Antibody variants against a Burkholderia DUF5753 protein

Our target was a DUF5753 domain-containing protein from Burkholderia. The site on it was a group of strands with neighbouring loops and helical segments, where hydrophobic side chains lay among polar and charged ones. All the structures and outcomes described here were predicted by computer, and none was measured.

The target sequence: MNSSRQEGARVMRNQLIERSANLISGNNSDALGVALREFFPGLKHAFVINWIPDQSEDIYWVLVDPTSIAQIEIARGEDAKFYLPKLQMVELASYQNKRHSRDVREKLAMALELIKSLP

The starting antibody, heavy-chain and light-chain variable domains: VH: EVQLVESGAEVKKPGSSVKVSCKASGDTSKYYTISWVRQAPGQGLEWMGGILVRFGALNYAQKFQGRVTITADESTSTAYMELSSLRSEDTAVYYCARDDHNTDKPILHYAAMDVWGQGTTVTVSS VL: QSALTQPASVSGSLGQSVTISCTGSSSDFAIRLYVSWYQQHPGKAPNLMIYDTDRPSGVSNRFSGSKSGNTASLTISGLQAEDEADYYCSSVTWKVRLVFGGGTKLTVL

Residues were numbered sequentially along each chain, without an antibody numbering scheme. At the start, the first two heavy-chain binding loops, CDR-H1 and CDR-H2, covered the region around target Phe40, Asp65 and Met89. CDR-H3 ran alongside the strand carrying target Leu87 and Gln88, and the light chain met target Tyr83 and Leu84. Each design was made from the best so far, the incumbent, and compared with it.

Design 1. Threonine in place of heavy-chain Tyr31 underperformed the start in silico by a wide margin. This CDR-H1 tyrosine had hydrogen-bonded to target Ser68 and rested against target Met89 and Glu91. With threonine, the antibody could not be placed reliably, so there were no new contacts to inspect. Threonine kept a hydroxyl group, but it probably lacked the reach and broad surface of the ring. Tyrosine stayed.

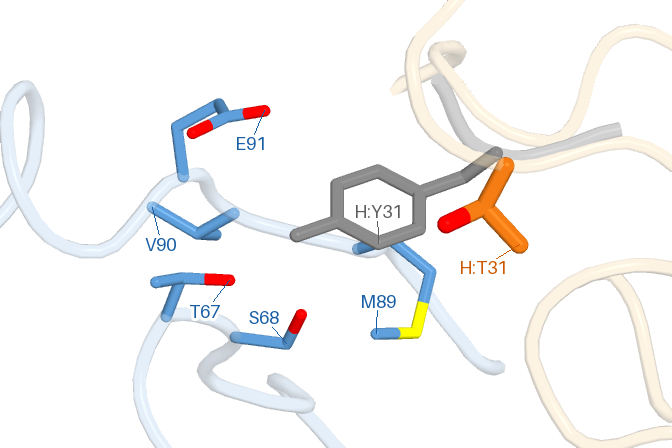
Threonine (new, orange) in place of heavy-chain Tyr31 (old, gray), laid onto the earlier pose beside target Ser68, Met89 and Glu91 (blue). Throughout, dashed lines are the polar contacts of just the one model drawn; the text counts only contacts that most of the models share.

Design 2. Tyrosine in place of heavy-chain Arg54 outperformed the start in silico and became the incumbent. From CDR-H2, arginine had formed a salt bridge with target Asp65 and hydrogen bonds with target Thr67 and Ser68. Tyrosine simply hydrogen-bonded to the aspartate. Elsewhere, heavy-chain Pro106 gained contact with target Glu73, while heavy-chain Lys30 lost its bond to the backbone of target Thr67. The aspartate apparently accepted a neutral partner, although these contacts did not explain the gain.

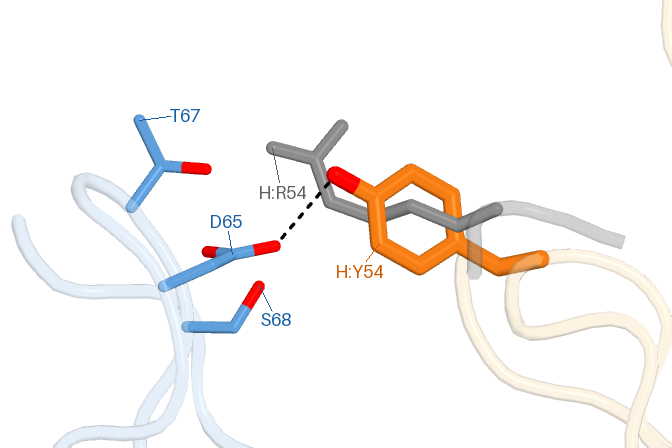
Tyrosine in place of heavy-chain Arg54, with target Asp65, Thr67 and Ser68.

Design 3. Leucine in place of heavy-chain His101, in CDR-H3, ran about level with the incumbent and was not kept. Both residues lay against target Met89 and shared a backbone hydrogen bond with it. Leucine gave up histidine's contact with target Leu87, including a hydrogen bond that a hydrocarbon side chain could not make. A new backbone bond between light-chain Arg32 and target Phe82 may have offset that loss.

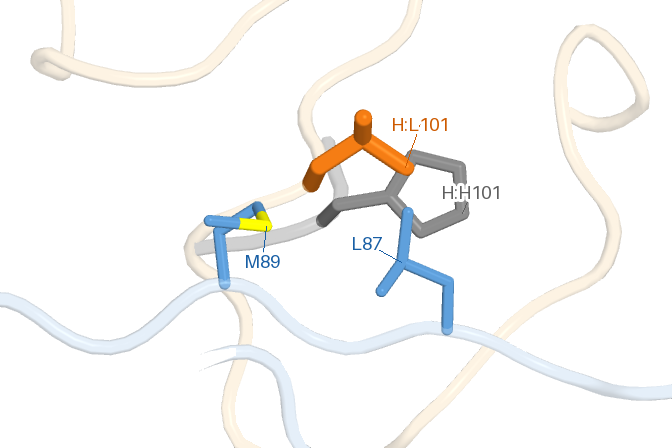
Leucine in place of heavy-chain His101, with target Leu87 and Met89.

Design 4. With tryptophan in place of heavy-chain Tyr31, the antibody underperformed in silico, and the incumbent stood. Tryptophan preserved the hydrogen bond to target Ser68, covered the same neighbours and also reached target Val90. However, heavy-chain Lys30 lost contact with target Glu91, perhaps displaced by the larger ring. Taken with threonine, this suggested that tyrosine's size and shape suited the spot, and that touching more of the target did not guarantee improvement.

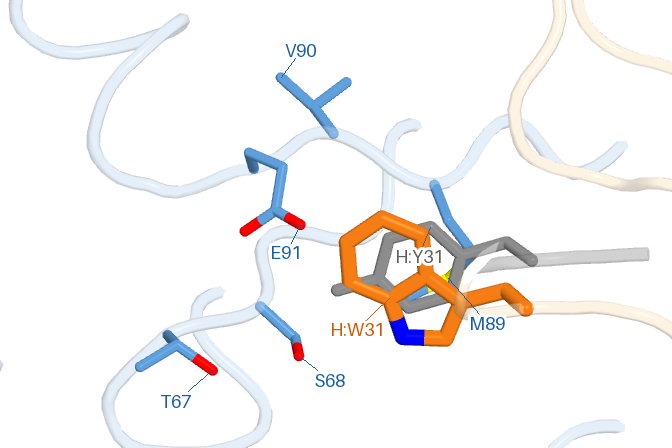
Tryptophan in place of heavy-chain Tyr31, with target Ser68, Met89, Val90 and Glu91.

Design 5. Tyrosine in place of heavy-chain Pro106 made little difference in silico, so proline remained. This CDR-H3 proline had nestled against target Glu73, Lys86, Leu87 and Gln88, whereas tyrosine met only the lysine. Heavy-chain His101 also lost its backbone bond to target Met89, while heavy-chain His109 gained a hydrogen bond to the backbone of target Phe39. From the contacts alone, one might have expected a poorer result.

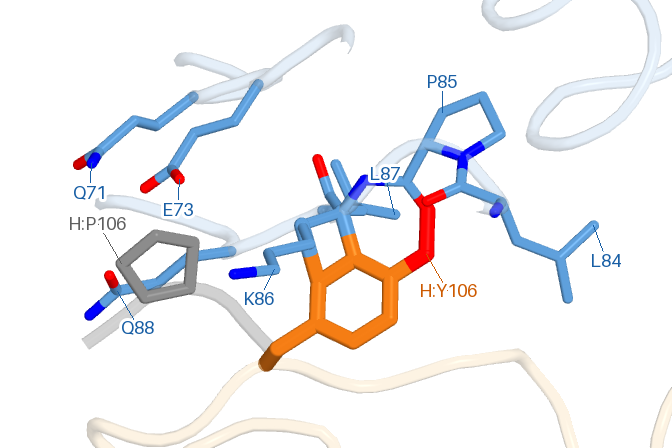
Tyrosine in place of heavy-chain Pro106, with target residues including Glu73, Lys86, Leu87 and Gln88.

Design 6. Tyrosine in place of light-chain Phe29, together with histidine in place of light-chain Arg97, roughly matched the incumbent. The CDR-L1 phenylalanine had only grazed target Phe82, and the CDR-L3 arginine had formed a salt bridge with target Glu38. Neither replacement engaged the target consistently, though light-chain Arg32 settled against target Phe82. The salt bridge therefore seemed dispensable in this setting. Neither edit was carried forward.

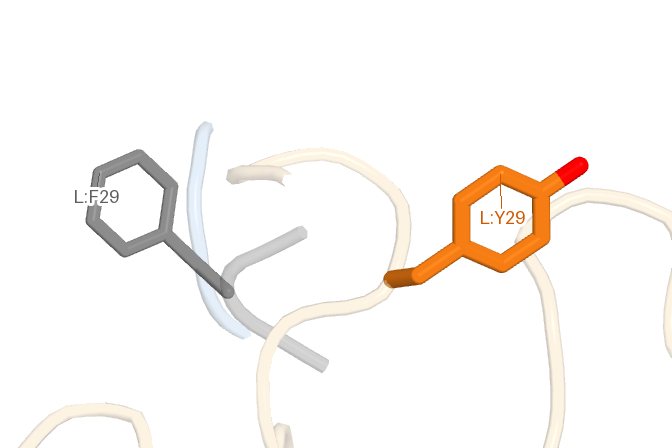
Tyrosine in place of light-chain Phe29, with the old binder laid onto the new pose and no target residue near enough to draw.

Design 7. Methionine in place of heavy-chain His109 outperformed the incumbent in silico and was adopted. At this CDR-H3 position, both side chains leaned on target Phe39. A flexible, nonpolar methionine plausibly fitted that aromatic ring better than a polar histidine did. The backbone of heavy-chain Lys105 also gained a hydrogen bond to target Gln88, so a small adjustment of the loop may have contributed.

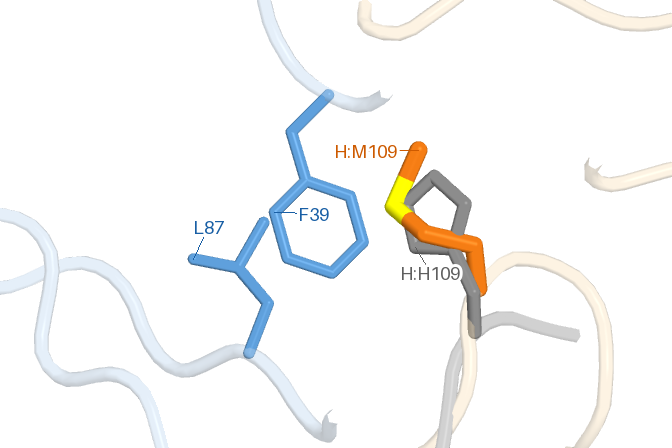
Methionine in place of heavy-chain His109, with target Phe39 and Leu87.

Design 8. Asparagine in place of heavy-chain Leu108, next door in CDR-H3, left the ranking essentially unchanged. Leucine had lain against target Leu84 and Lys86. Asparagine, similar in size but polar, instead hydrogen-bonded to the backbone of target Leu84 and Pro85. This target loop seemed to accept either kind of partner, and leucine was retained.

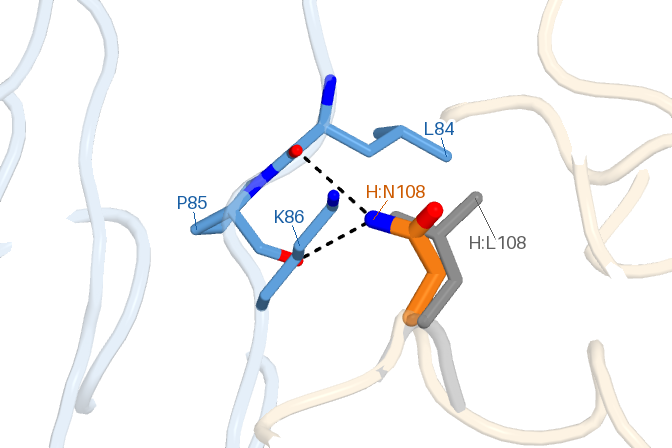
Asparagine in place of heavy-chain Leu108, with target Leu84, Pro85 and Lys86.

Design 9. Leucine in place of heavy-chain His101 and arginine in place of light-chain Trp94 together outperformed the incumbent in silico, and both were kept. Leucine again held target Met89 and released target Leu87. In CDR-L3, tryptophan had covered target Lys81, Tyr83 and Leu84; arginine stayed against that leucine and hydrogen-bonded to the lysine's backbone. Nearby, light-chain Ile31 gained a backbone bond with target Lys81, and light-chain Ala30 took over from light-chain Val92 against target Leu84. Heavy-chain Lys105 lost its bond to target Gln88. The leucine edit had been neutral alone, which hinted at the arginine or the pairing, but that earlier test had used a different incumbent.

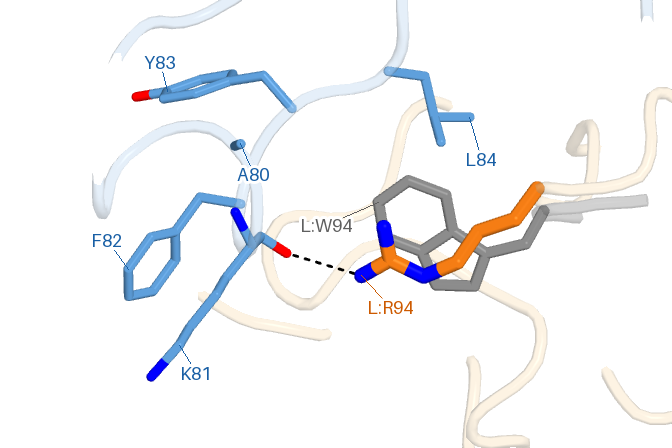
Arginine in place of light-chain Trp94, with target Ala80 through Leu84.

Design 10. Arginine in place of heavy-chain Tyr54, a return to the starting residue, performed on a par with the incumbent and was not adopted. By now tyrosine had been hydrogen-bonding to target Asp65 and Thr67. Arginine restored its salt bridge with the aspartate and its bonds to target Thr67 and Ser68, and heavy-chain Ala57 met target Pro41. Tyrosine's earlier advantage thus appeared to depend on the rest of the antibody.

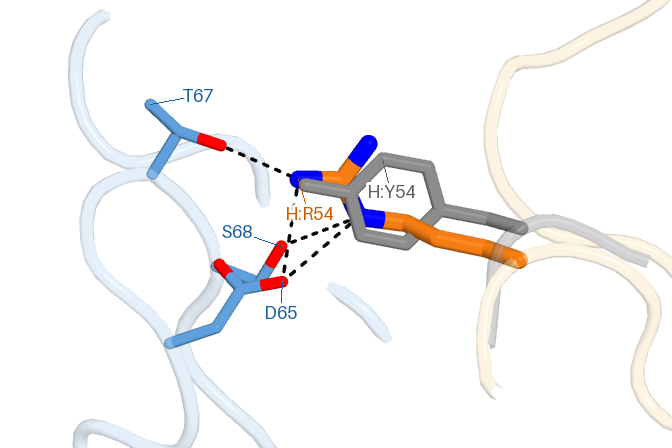
Arginine in place of heavy-chain Tyr54, with target Asp65, Thr67 and Ser68.

Design 11. Arginine in place of heavy-chain Tyr54, alanine in place of heavy-chain Leu58 and glutamate in place of heavy-chain Ile107 jointly outperformed the incumbent in silico, and this design succeeded it. Arginine made the same bonds as in Design 10. Alanine, like leucine, only brushed target Pro41, and glutamate kept isoleucine's backbone bond with target Leu87. Around them, heavy-chain Tyr31 reached target Val90, heavy-chain Ala57 met target Phe40, and heavy-chain Asn59 bonded to the backbone of target Glu38, while CDR-L1 lost contacts with target Lys81 and Tyr83. Since arginine alone had changed little, the gain probably required one or both of the other edits, possibly through a resettling of CDR-H2.

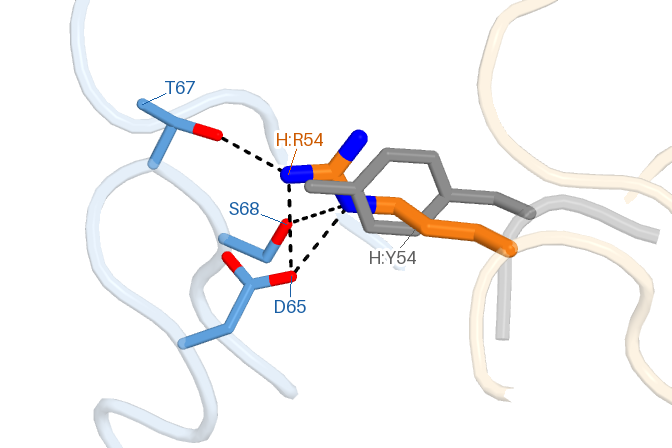
Arginine in place of heavy-chain Tyr54, beside target Asp65, Thr67 and Ser68.

Design 12. Asparagine in place of heavy-chain Arg54, leucine in place of heavy-chain Asp104 and glutamine in place of heavy-chain Leu108 underperformed in silico and were set aside. The short asparagine lost arginine's bonds to target Asp65, Thr67 and Ser68. The new leucine lost aspartate's faint contact with target Gln88, and glutamine held target Leu84 but not Lys86. Among other shifts, heavy-chain Phe55 exchanged target Met89 for Leu43, and heavy-chain Thr103 lost its bond to target Gln88. Losing the hydrogen-bond donor for target Asp65 was a plausible cause, but none of these edits was tested alone.

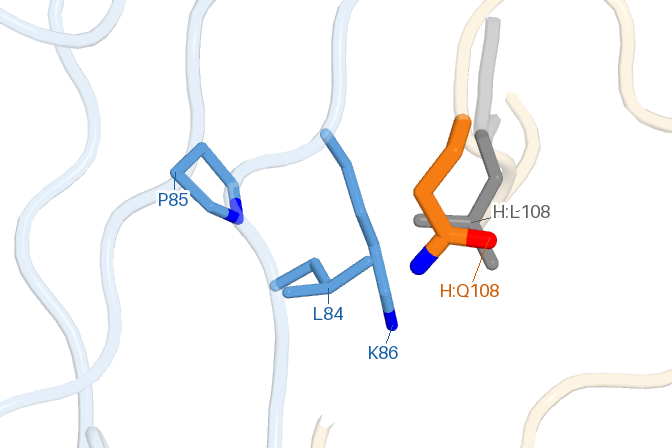
Glutamine in place of heavy-chain Leu108, with target Leu84, Pro85 and Lys86.

Design 13. Lysine in place of heavy-chain Arg54, isoleucine in place of heavy-chain Glu107 and glutamate in place of light-chain Tyr34 came out about even with the incumbent, which stayed. Lysine preserved the salt bridge to target Asp65 without arginine's bonds to target Thr67 and Ser68. Isoleucine maintained the backbone bond to target Leu87. In CDR-L1, glutamate replaced tyrosine's hydrogen bond and close contact with target Lys86 by a salt bridge. Each position kept its main partner, which may explain the even result.

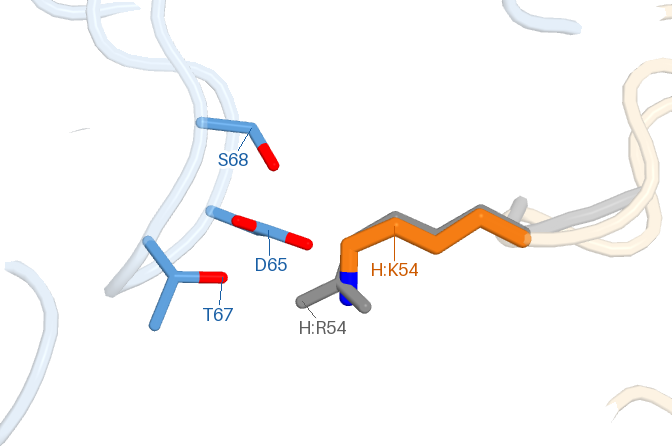
Lysine in place of heavy-chain Arg54, with target Asp65, Thr67 and Ser68.

Design 14. Aspartate in place of heavy-chain Asn102, glutamate in place of heavy-chain Lys105 and leucine in place of light-chain Ala30 underperformed severely in silico and were dropped. The asparagine had made no lasting contact, the lysine had skimmed target Gln88, and the alanine had skimmed target Phe82. No dependable arrangement of the new complex emerged, so contacts could not explain the fall. Added negative charge in CDR-H3 might have been repelled by target Glu91, or a loop might have changed shape.

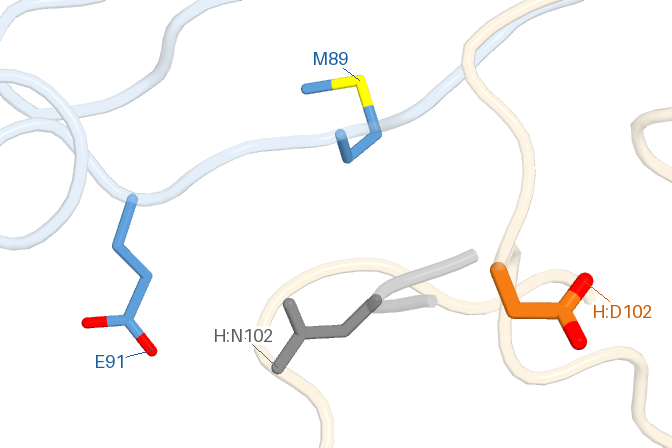
Aspartate in place of heavy-chain Asn102, laid onto the earlier pose near target Met89 and Glu91.

The overall best was Design 11, which far outperformed the start in silico and had a confidently predicted interface. It differed by heavy-chain Ala58, Leu101, Glu107 and Met109 and light-chain Arg94, with heavy-chain Arg54 back as it began.

Its sequence: VH: EVQLVESGAEVKKPGSSVKVSCKASGDTSKYYTISWVRQAPGQGLEWMGGILVRFGAANYAQKFQGRVTITADESTSTAYMELSSLRSEDTAVYYCARDDLNTDKPELMYAAMDVWGQGTTVTVSS VL: QSALTQPASVSGSLGQSVTISCTGSSSDFAIRLYVSWYQQHPGKAPNLMIYDTDRPSGVSNRFSGSKSGNTASLTISGLQAEDEADYYCSSVTRKVRLVFGGGTKLTVL

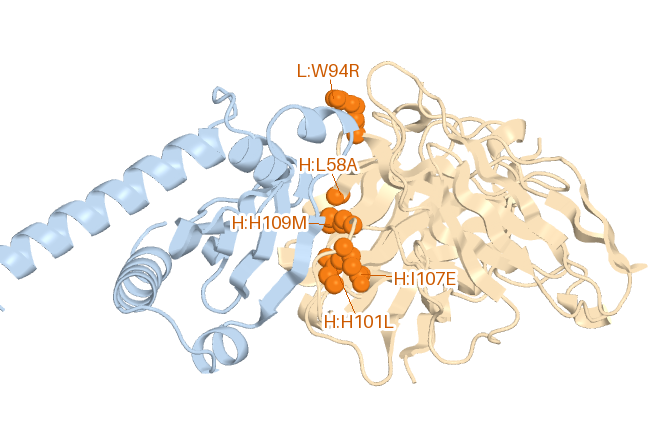
The whole final complex, with the target pale blue, the binder pale orange and the side chains that differ from the start as orange spheres.

So what did this target want from a binder? The predictions favored an interface carried mainly by the heavy chain. They favored tyrosine at heavy-chain position 31, against target Ser68 and Met89, and methionine over histidine at heavy-chain position 109, against target Phe39. At heavy-chain position 54, they favored a hydrogen-bond donor long enough to reach target Asp65, whether arginine, tyrosine or lysine. Hydrophobic heavy-chain Leu52 and Phe55 covered target Phe40, though neither was varied. CDR-H3 held target Leu87 and Gln88 through its backbone, with either isoleucine or glutamate at position 107, and the light chain tolerated several exchanges around the edge.

The predictions went against both a small side chain and a bulkier ring at heavy-chain position 31. With less certainty about the cause, they also went against combinations that shortened heavy-chain residue 54 or made heavy-chain positions 102 and 105 acidic.